Side-chain changes in a helical minibinder against a DsbD N-terminal domain

The surface covered by the binder is a patch of strands and loops in which exposed nonpolar side chains lie among acidic ones. A partner therefore has to offer greasy contact and positive charge in the right places, and also satisfy the polar backbone of the loops. The patch belongs to the N-terminal domain of a thiol:disulfide interchange protein, DsbD, from a Flavobacteriales bacterium. The structures and outcomes below were all computed by a structural model, not measured; they are likely, but untested.

The target sequence was: MLQLLFSLSLVLSTHAGPPVSWNFSSQVDDDGTVQLRLEAVAEEGWHIYATELENELGPIPTTVRFKPSKDHELLGALVEPVPMEEFDPNFEMQVRYHSGKPVFTQRIKPFTSGSFVVEGEVEYMVCNDVTCLPPTAVPFRIGVPAQAPKP

The binder was a minibinder of 65 residues, and its starting sequence was: QTREELLEEIRENYGHRMKVFMLIQKFMRKNGVSQEEMEAFLEEEGFPDLAEEFREYMRRKRERQ

On the target, the nonpolar part of the patch was formed by L53, L57, I60, F91, M93, M125, L133, P134 and P135, and the acidic part by E52, E56, E92, E121 and E123. The binder met it with two helices. From helix 2, M18 lay against target M125 and P134, M22 against F91 and C132, and Q25 and M28 against L57. K26 formed a salt bridge with E92, and R29 hydrogen-bonded to the backbone of L57 and F91. From helix 4, Y57 touched I60, K61 hydrogen-bonded to the backbone of E56 and G58, R62 paired with E56, and R64 paired with E123. This was the first working design, against which each variant was compared until one replaced it.

The first variant carried M22->V, in the middle of helix 2. It scored below the working design, which was kept. M22 had rested on target F91 and C132, whereas the model found no reliable placement for the V22 variant, so no new contacts could be read. Valine is nonpolar but shorter than methionine, and may have filled the space beside F91 less well.

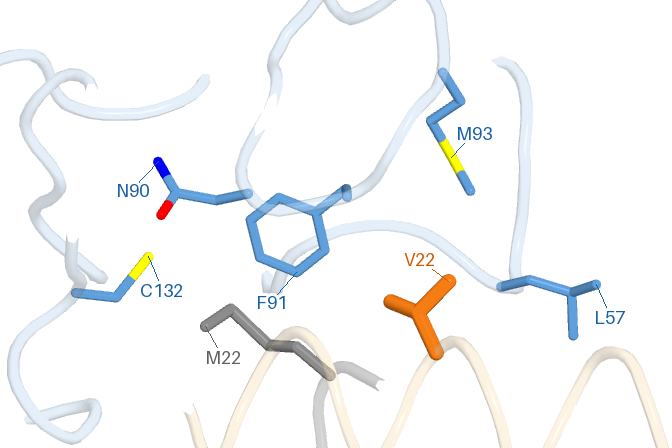
Close-up of M22->V, with the old side chain in gray, the new one in orange and target residues L57, N90, F91, M93 and C132 in blue. Here and below, any dashes link polar atoms that lie close in one sampled model; some don't hold up in repeat predictions, and the text doesn't count them.

Two mutations were then made together in helix 2, M18->H and M28->Q. The pair was disfavored by the calculation, and the working design stood. Before the change, M18 had touched M125 and P134 of the target, and M28 had touched L57; afterwards the binder was not placed with confidence. Both mutations put a more polar group against a nonpolar surface, which may explain the loss, but the variant cannot show which of them mattered.

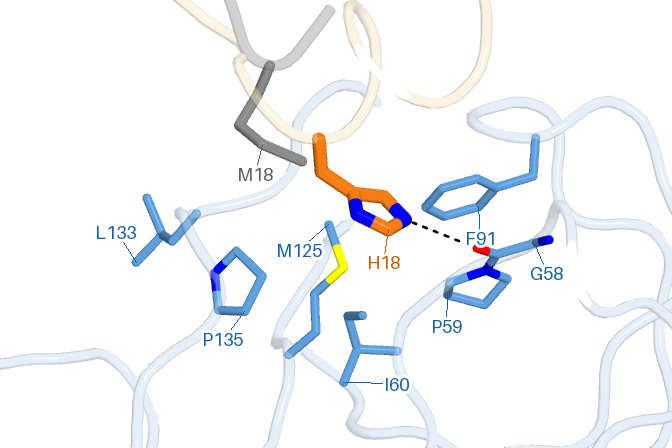
Close-up of M18->H, with target residues G58, P59, I60, F91, M125, L133 and P135.

The mutation M22->P returned to the middle of helix 2. Its predicted affinity was level with that of the working design, which was not replaced. P22 still touched target F91 but no longer C132. Nearby, M18 gained contact with L133 and P135, and K19 with T131. These gains may have offset the smaller contact at position 22, although proline is usually a poor fit inside a helix.

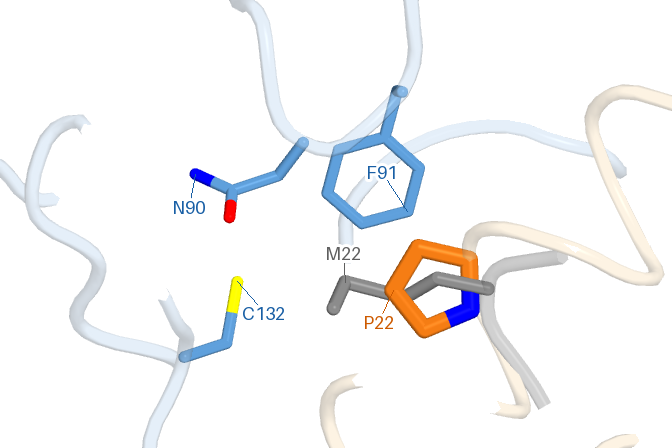
Close-up of M22->P, with target residues N90, F91 and C132.

In helix 4, R62->N replaced a positive side chain with a neutral one. The modelled interaction got weaker, and R62 was retained. R62 had formed a salt bridge with target E56; with N62, no dependable arrangement of the two proteins emerged. Asparagine is polar but uncharged, so it could not have replaced that ionic pair.

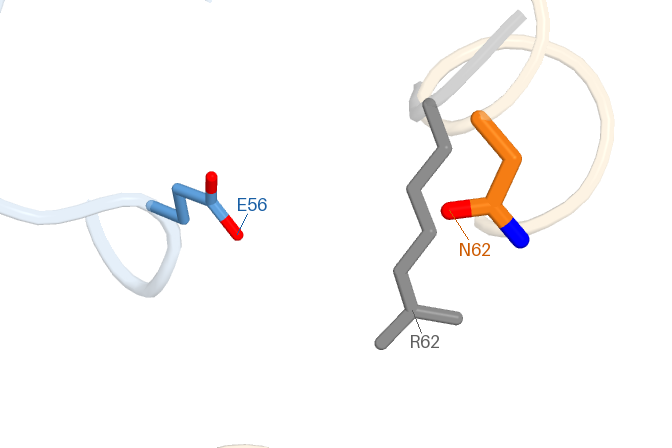
Close-up of R62->N, with target residue E56.

Near the end of helix 4, R64->E reversed the charge of a side chain facing the target. This variant came out behind in the prediction and was set aside. R64 had paired with target E123 while also touching I60 and P135. The E64 variant had no trustworthy placement, and the likely reason is simple: a glutamate here would bring a second negative charge towards E123.

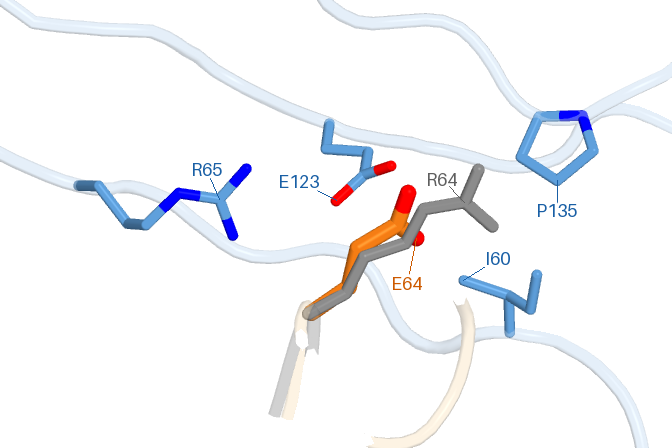
Close-up of R64->E, with the variant laid onto the earlier design's pose and target residues I60, R65, E123 and P135.

K61->R, also in helix 4, kept the positive charge on a larger side chain. The calculation separated it from the working design by no meaningful margin, and K61 stayed. The lysine had hydrogen-bonded to the backbone of target E56 and G58 and rested on I60. R61 kept all of this, reached the backbone of N55 and P59 as well, and touched the E56 side chain, while binder Q25 gained a hydrogen bond to the G58 backbone. The longer list of contacts brought no predicted gain, perhaps because lysine already met the main needs of this loop.

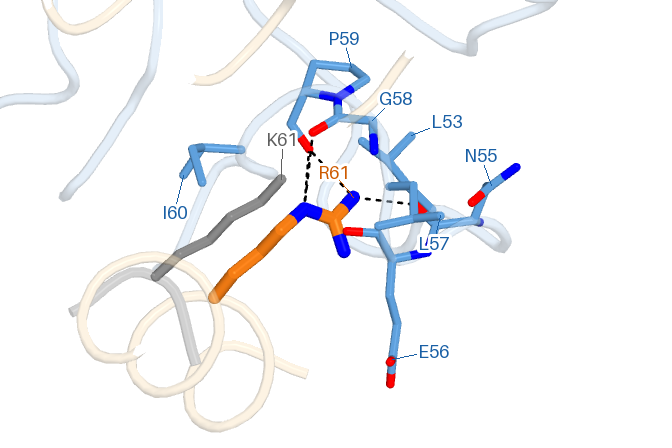
Close-up of K61->R, with target residues L53, N55, E56, L57, G58, P59 and I60.

One variant combined M28->F in helix 2 with R64->L in helix 4. It was expected to reduce affinity, and neither mutation was carried forward. M28 had touched target L57, and R64 had paired with E123; neither contact could be followed, because the model gave no firm placement. Leucine cannot form a salt bridge with E123, which may have contributed, but the effect of phenylalanine at position 28 remains unseparated.

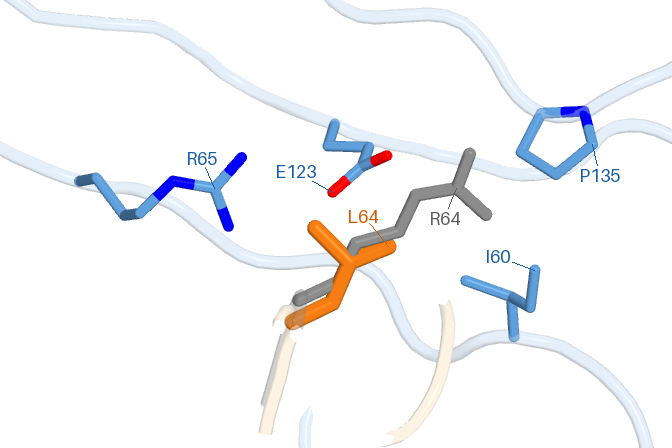
Close-up of R64->L, with the variant laid onto the earlier design's pose and target residues I60, R65, E123 and P135.

M22->I placed a branched nonpolar side chain at the middle of helix 2. It scored far above the working design and replaced it, so later variants carried I22. The new side chain kept both of the old contacts, with target F91 and C132. Around it, K26 came to rest on F91, and R29 exchanged its hydrogen bond to the L57 backbone for one to the E92 backbone. Isoleucine is longer than valine and less flexible than methionine, so it may fill this nonpolar site at a lower cost in lost motion.

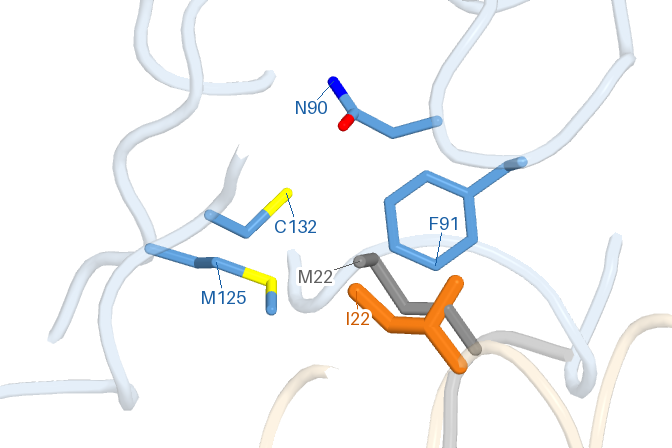
Close-up of M22->I, with target residues N90, F91, M125 and C132.

Q25->L, one helical turn further along helix 2, exchanged a polar side chain for a nonpolar one. The predicted interaction was much weaker, and Q25 was kept. Q25 had rested on target L57, but the L25 variant was not placed with confidence. Leucine might have been expected to suit L57, so the old contact by itself does not explain so large a drop.

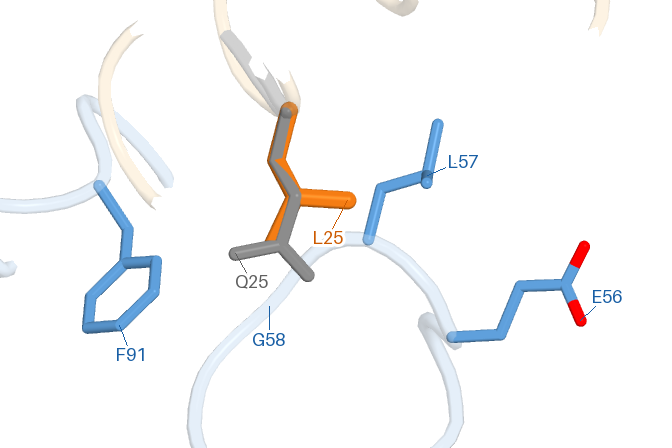
Close-up of Q25->L, with the variant laid onto the earlier design's pose and target residues E56, L57, G58 and F91.

Two mutations in helix 4 were tested together, P48->D and R64->N. The pair was favored by the calculation and became the working design. Position 48 had no steady contact with the target before or after. At position 64, the arginine's salt bridge with target E123 and its contact with I60 gave way to hydrogen bonds from N64 to both R65 and E123. R29 regained its hydrogen bond to the L57 backbone, while binder R60 came close to target R65, a pairing of like charges. A neutral side chain able to hydrogen-bond may suit a spot shared by R65 and E123, but the gain cannot be divided between the two mutations.

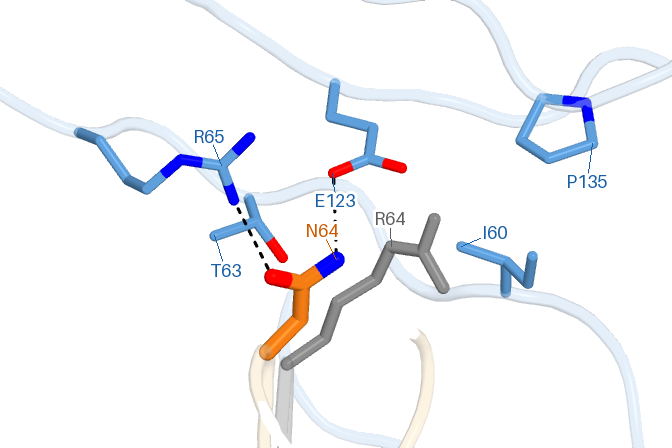
Close-up of R64->N, with target residues I60, T63, R65, E123 and P135.

K19->Q removed a positive charge from helix 2. Its predicted affinity was essentially unchanged, and K19 stayed in place. Neither side chain made a steady contact with the target, which fits the neutral result.

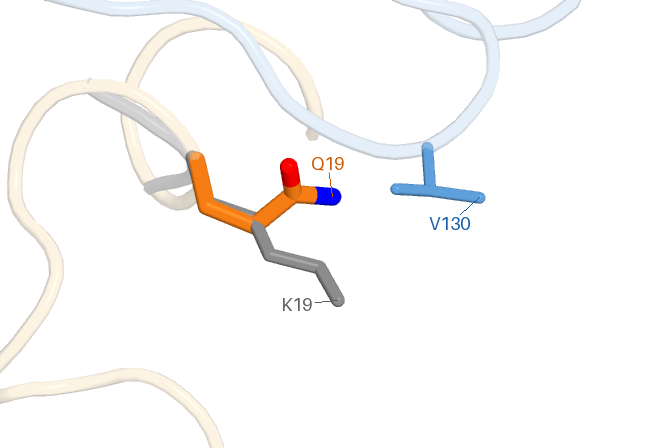
Close-up of K19->Q, with target residue V130.

K61->F and N64->I together made two polar positions of helix 4 nonpolar. The variant fell far behind in the prediction, and the working design was unchanged. K61 had hydrogen-bonded to the backbone of target E56 and G58, and N64 to R65 and E123; the model offered no reliable placement in their stead. Neither new side chain can form hydrogen bonds, a plausible reason for the loss, though the share of each is unknown.

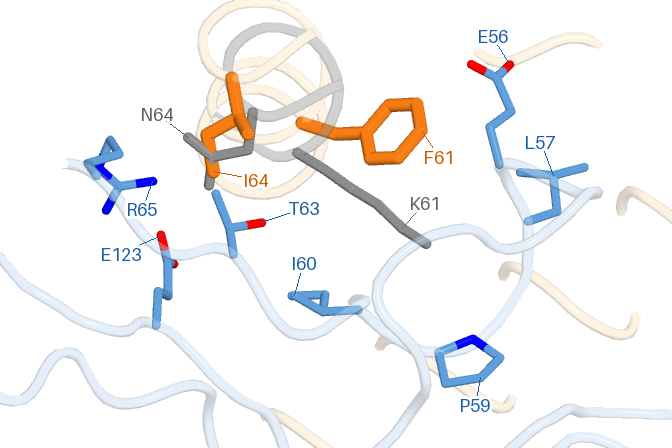
Close-up of K61->F and N64->I, with the variant laid onto the earlier design's pose and target residues E56, L57, P59, I60, T63, R65 and E123.

I24->A shortened a nonpolar side chain of helix 2 that had no steady contact with the target. It was strongly disfavored by the calculation, and I24 was retained. The binder could no longer be placed with confidence. Since no contact with the target explains the result, the isoleucine may matter within the binder itself, where a smaller alanine would fill less nonpolar space.

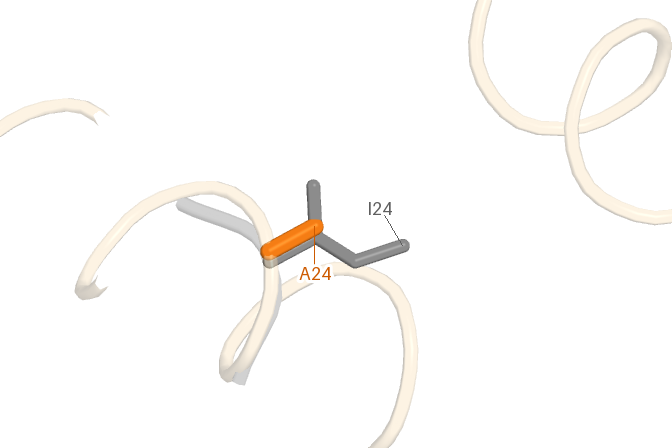
Close-up of I24->A, with the variant laid onto the earlier design's pose and no target residue near enough to be drawn.

K61->N put a shorter, uncharged polar side chain in helix 4. It scored below the working design and was not adopted. The whole binder was modelled in a different position, where N61 touched target P134 and hydrogen-bonded to its backbone, in place of K61's contacts with E56, G58 and I60. Asparagine may be too short to hold the original loop as lysine did.

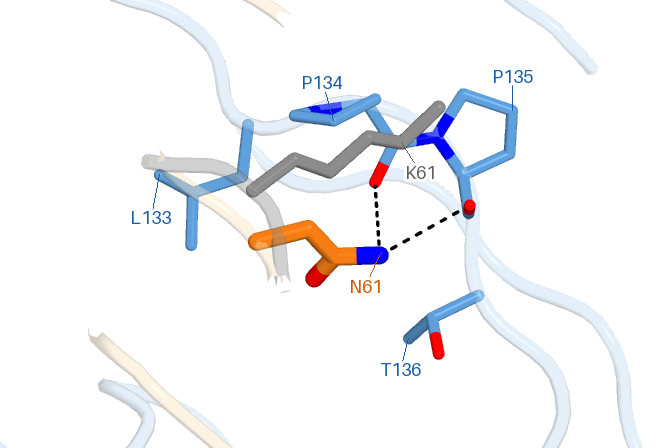
Close-up of K61->N, with the old binder laid onto the new pose and target residues L133, P134, P135 and T136.

H16->D changed a loop residue just ahead of helix 2. The mutation was expected to enhance affinity, and D16 joined the working design. H16 had made no steady contact, and D16 made only a marginal one with target T131, so the contacts explain little of the gain. A negative charge near the start of a helix is often stabilizing, which may have helped.

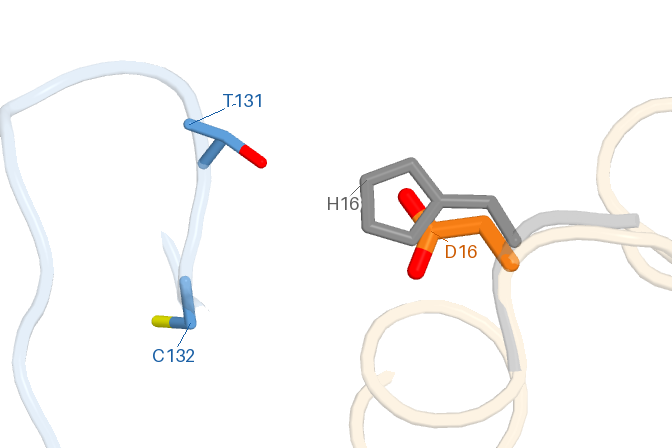
Close-up of H16->D, with target residues T131 and C132.

Q25->L was then combined with E53->D, a helix 4 mutation that shortened an acidic side chain. The pair came out behind, and neither change was kept. L25 touched target F91 as well as L57, and I22 gained contact with N90, yet R29 lost its hydrogen bond to the L57 backbone. K61 moved its hydrogen bonding from the backbone of E56 and G58 to that of N55, while Y57 gained a hydrogen bond to the G58 backbone. Position 53 touched nothing steadily in either form. The added nonpolar contact may not have repaid the disturbed polar ones.

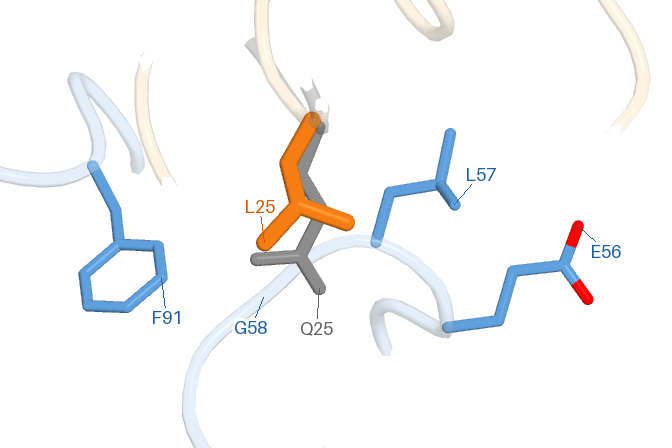
Close-up of Q25->L, with target residues E56, L57, G58 and F91.

Q25->L was also paired with K61->A, which cut the lysine back to a small nonpolar side chain. The modelled interaction became much weaker, and the working design remained. The binder again settled in a different position, with L25 against target P135 and A61 against P134. K61's contacts with L53 and I60 and its hydrogen bonds to the backbone of E56 and G58 were gone. Alanine can supply neither the reach nor the charge of lysine, but this pair alone does not apportion the loss.

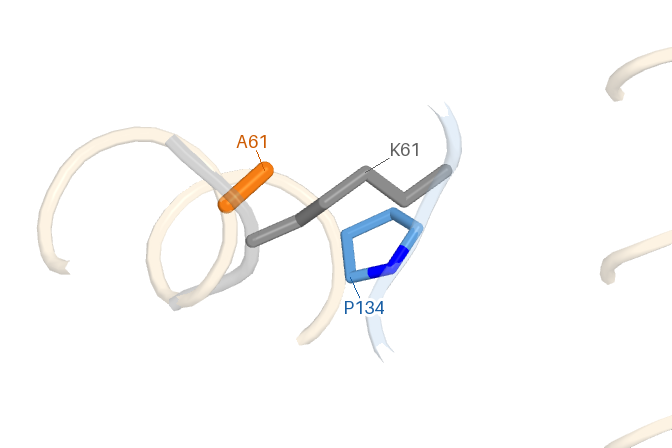
Close-up of K61->A, with the old binder laid onto the new pose and target residue P134.

Q25->L was examined alone in the same working design. It was again predicted to weaken binding, and Q25 was kept. L25 touched both L57 and F91 of the target, and R60 was no longer crowded against R65. Against this, R29 lost its hydrogen bond to the L57 backbone and K61 lost its bond to the E56 backbone, though K61 gained one to N55 and Y57 one to G58. The balance may have turned on those disturbed polar contacts, but the mixed changes leave this uncertain.

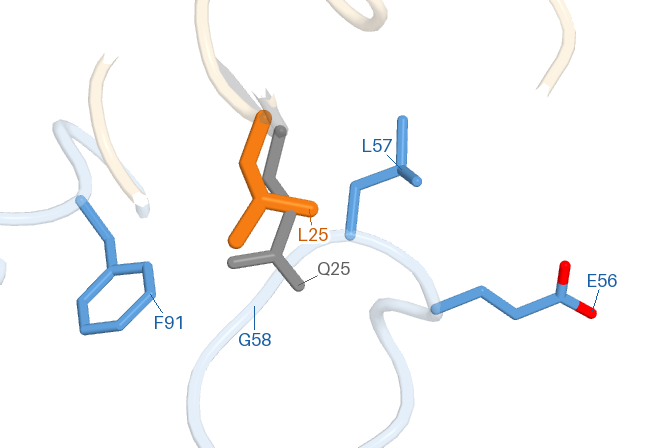
Close-up of Q25->L, with target residues E56, L57, G58 and F91.

K61->A was likewise made alone. It ranked far below the working design and was rejected. A61 kept only the contact with target I60, losing the one with L53 and both hydrogen bonds to the backbone of E56 and G58. R29 also lost its bond to the E92 backbone, while Q25 gained one to that of G58. Alanine has no polar group in its side chain to replace those of lysine, which probably accounts for much of the drop.

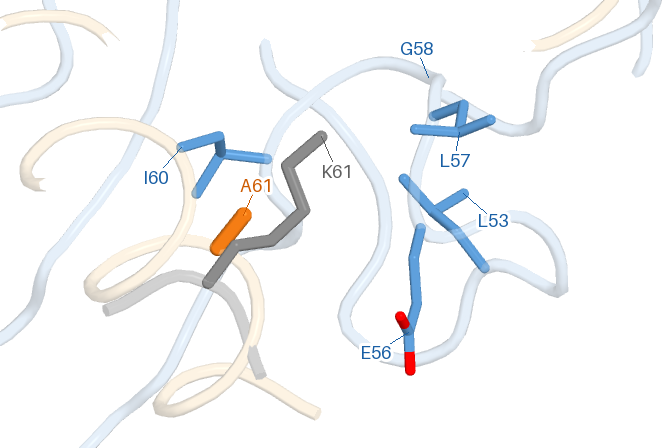
Close-up of K61->A, with target residues L53, E56, L57, G58 and I60.

The best design overall was therefore the one completed by H16->D, which carried D16, I22, D48 and N64. It was predicted to bind far better than the starting design, and its modelled interface was confident.

The sequence of this design was: QTREELLEEIRENYGDRMKVFILIQKFMRKNGVSQEEMEAFLEEEGFDDLAEEFREYMRRKRENQ

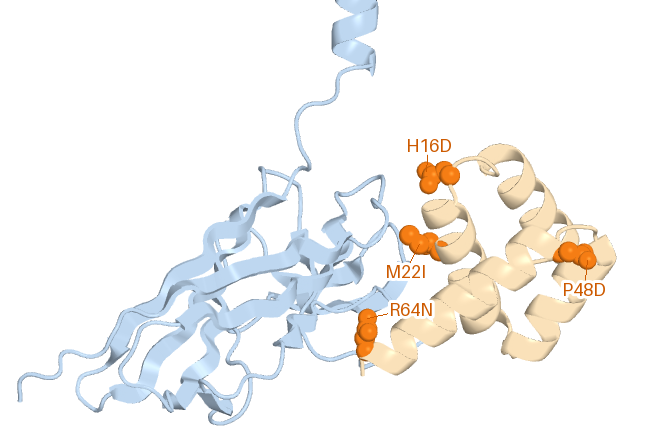
The whole final complex, with the target in pale blue, the binder in pale orange and the side chains that differ from the start shown as orange spheres.

Taken together, the predictions favor a binder that meets the nonpolar and the polar parts of this patch separately. Position 22 faces target F91 and C132 and wants a nonpolar side chain of sufficient length: isoleucine was much preferred to methionine, proline was no better than methionine, and valine was worse. M18, against M125, C132, L133 and P134, and M28, against L57, are best left nonpolar, although this rests on a double mutation. Position 25 is an exception to the greasy character of helix 2, since leucine lost to glutamine every time it was tried, even when it touched more of the target.

The acidic residues favor positive partners. K26 and K30 paired with E92 in the final model, R62 with E56, and R60 with E123; of these, only R62 was tested, and its neutral replacement was worse. Position 61 needs a long, positively charged side chain that can reach the loop backbone at E56 and G58. Lysine and arginine served about equally, asparagine was worse, and alanine was much worse. At position 64, between R65 and E123, asparagine was part of a favorable pair, while glutamate was unfavorable and the nonpolar replacements appeared only in pairs that failed.

Residues away from the target also deserve care. I24 should stay large and nonpolar, K19 tolerates glutamine, and aspartate at position 16 helped for reasons the contacts barely show. What the predictions advise against is a negative charge facing E123, the loss of the lysine or arginine at position 61, and the assumption that more nonpolar contact must mean a stronger complex.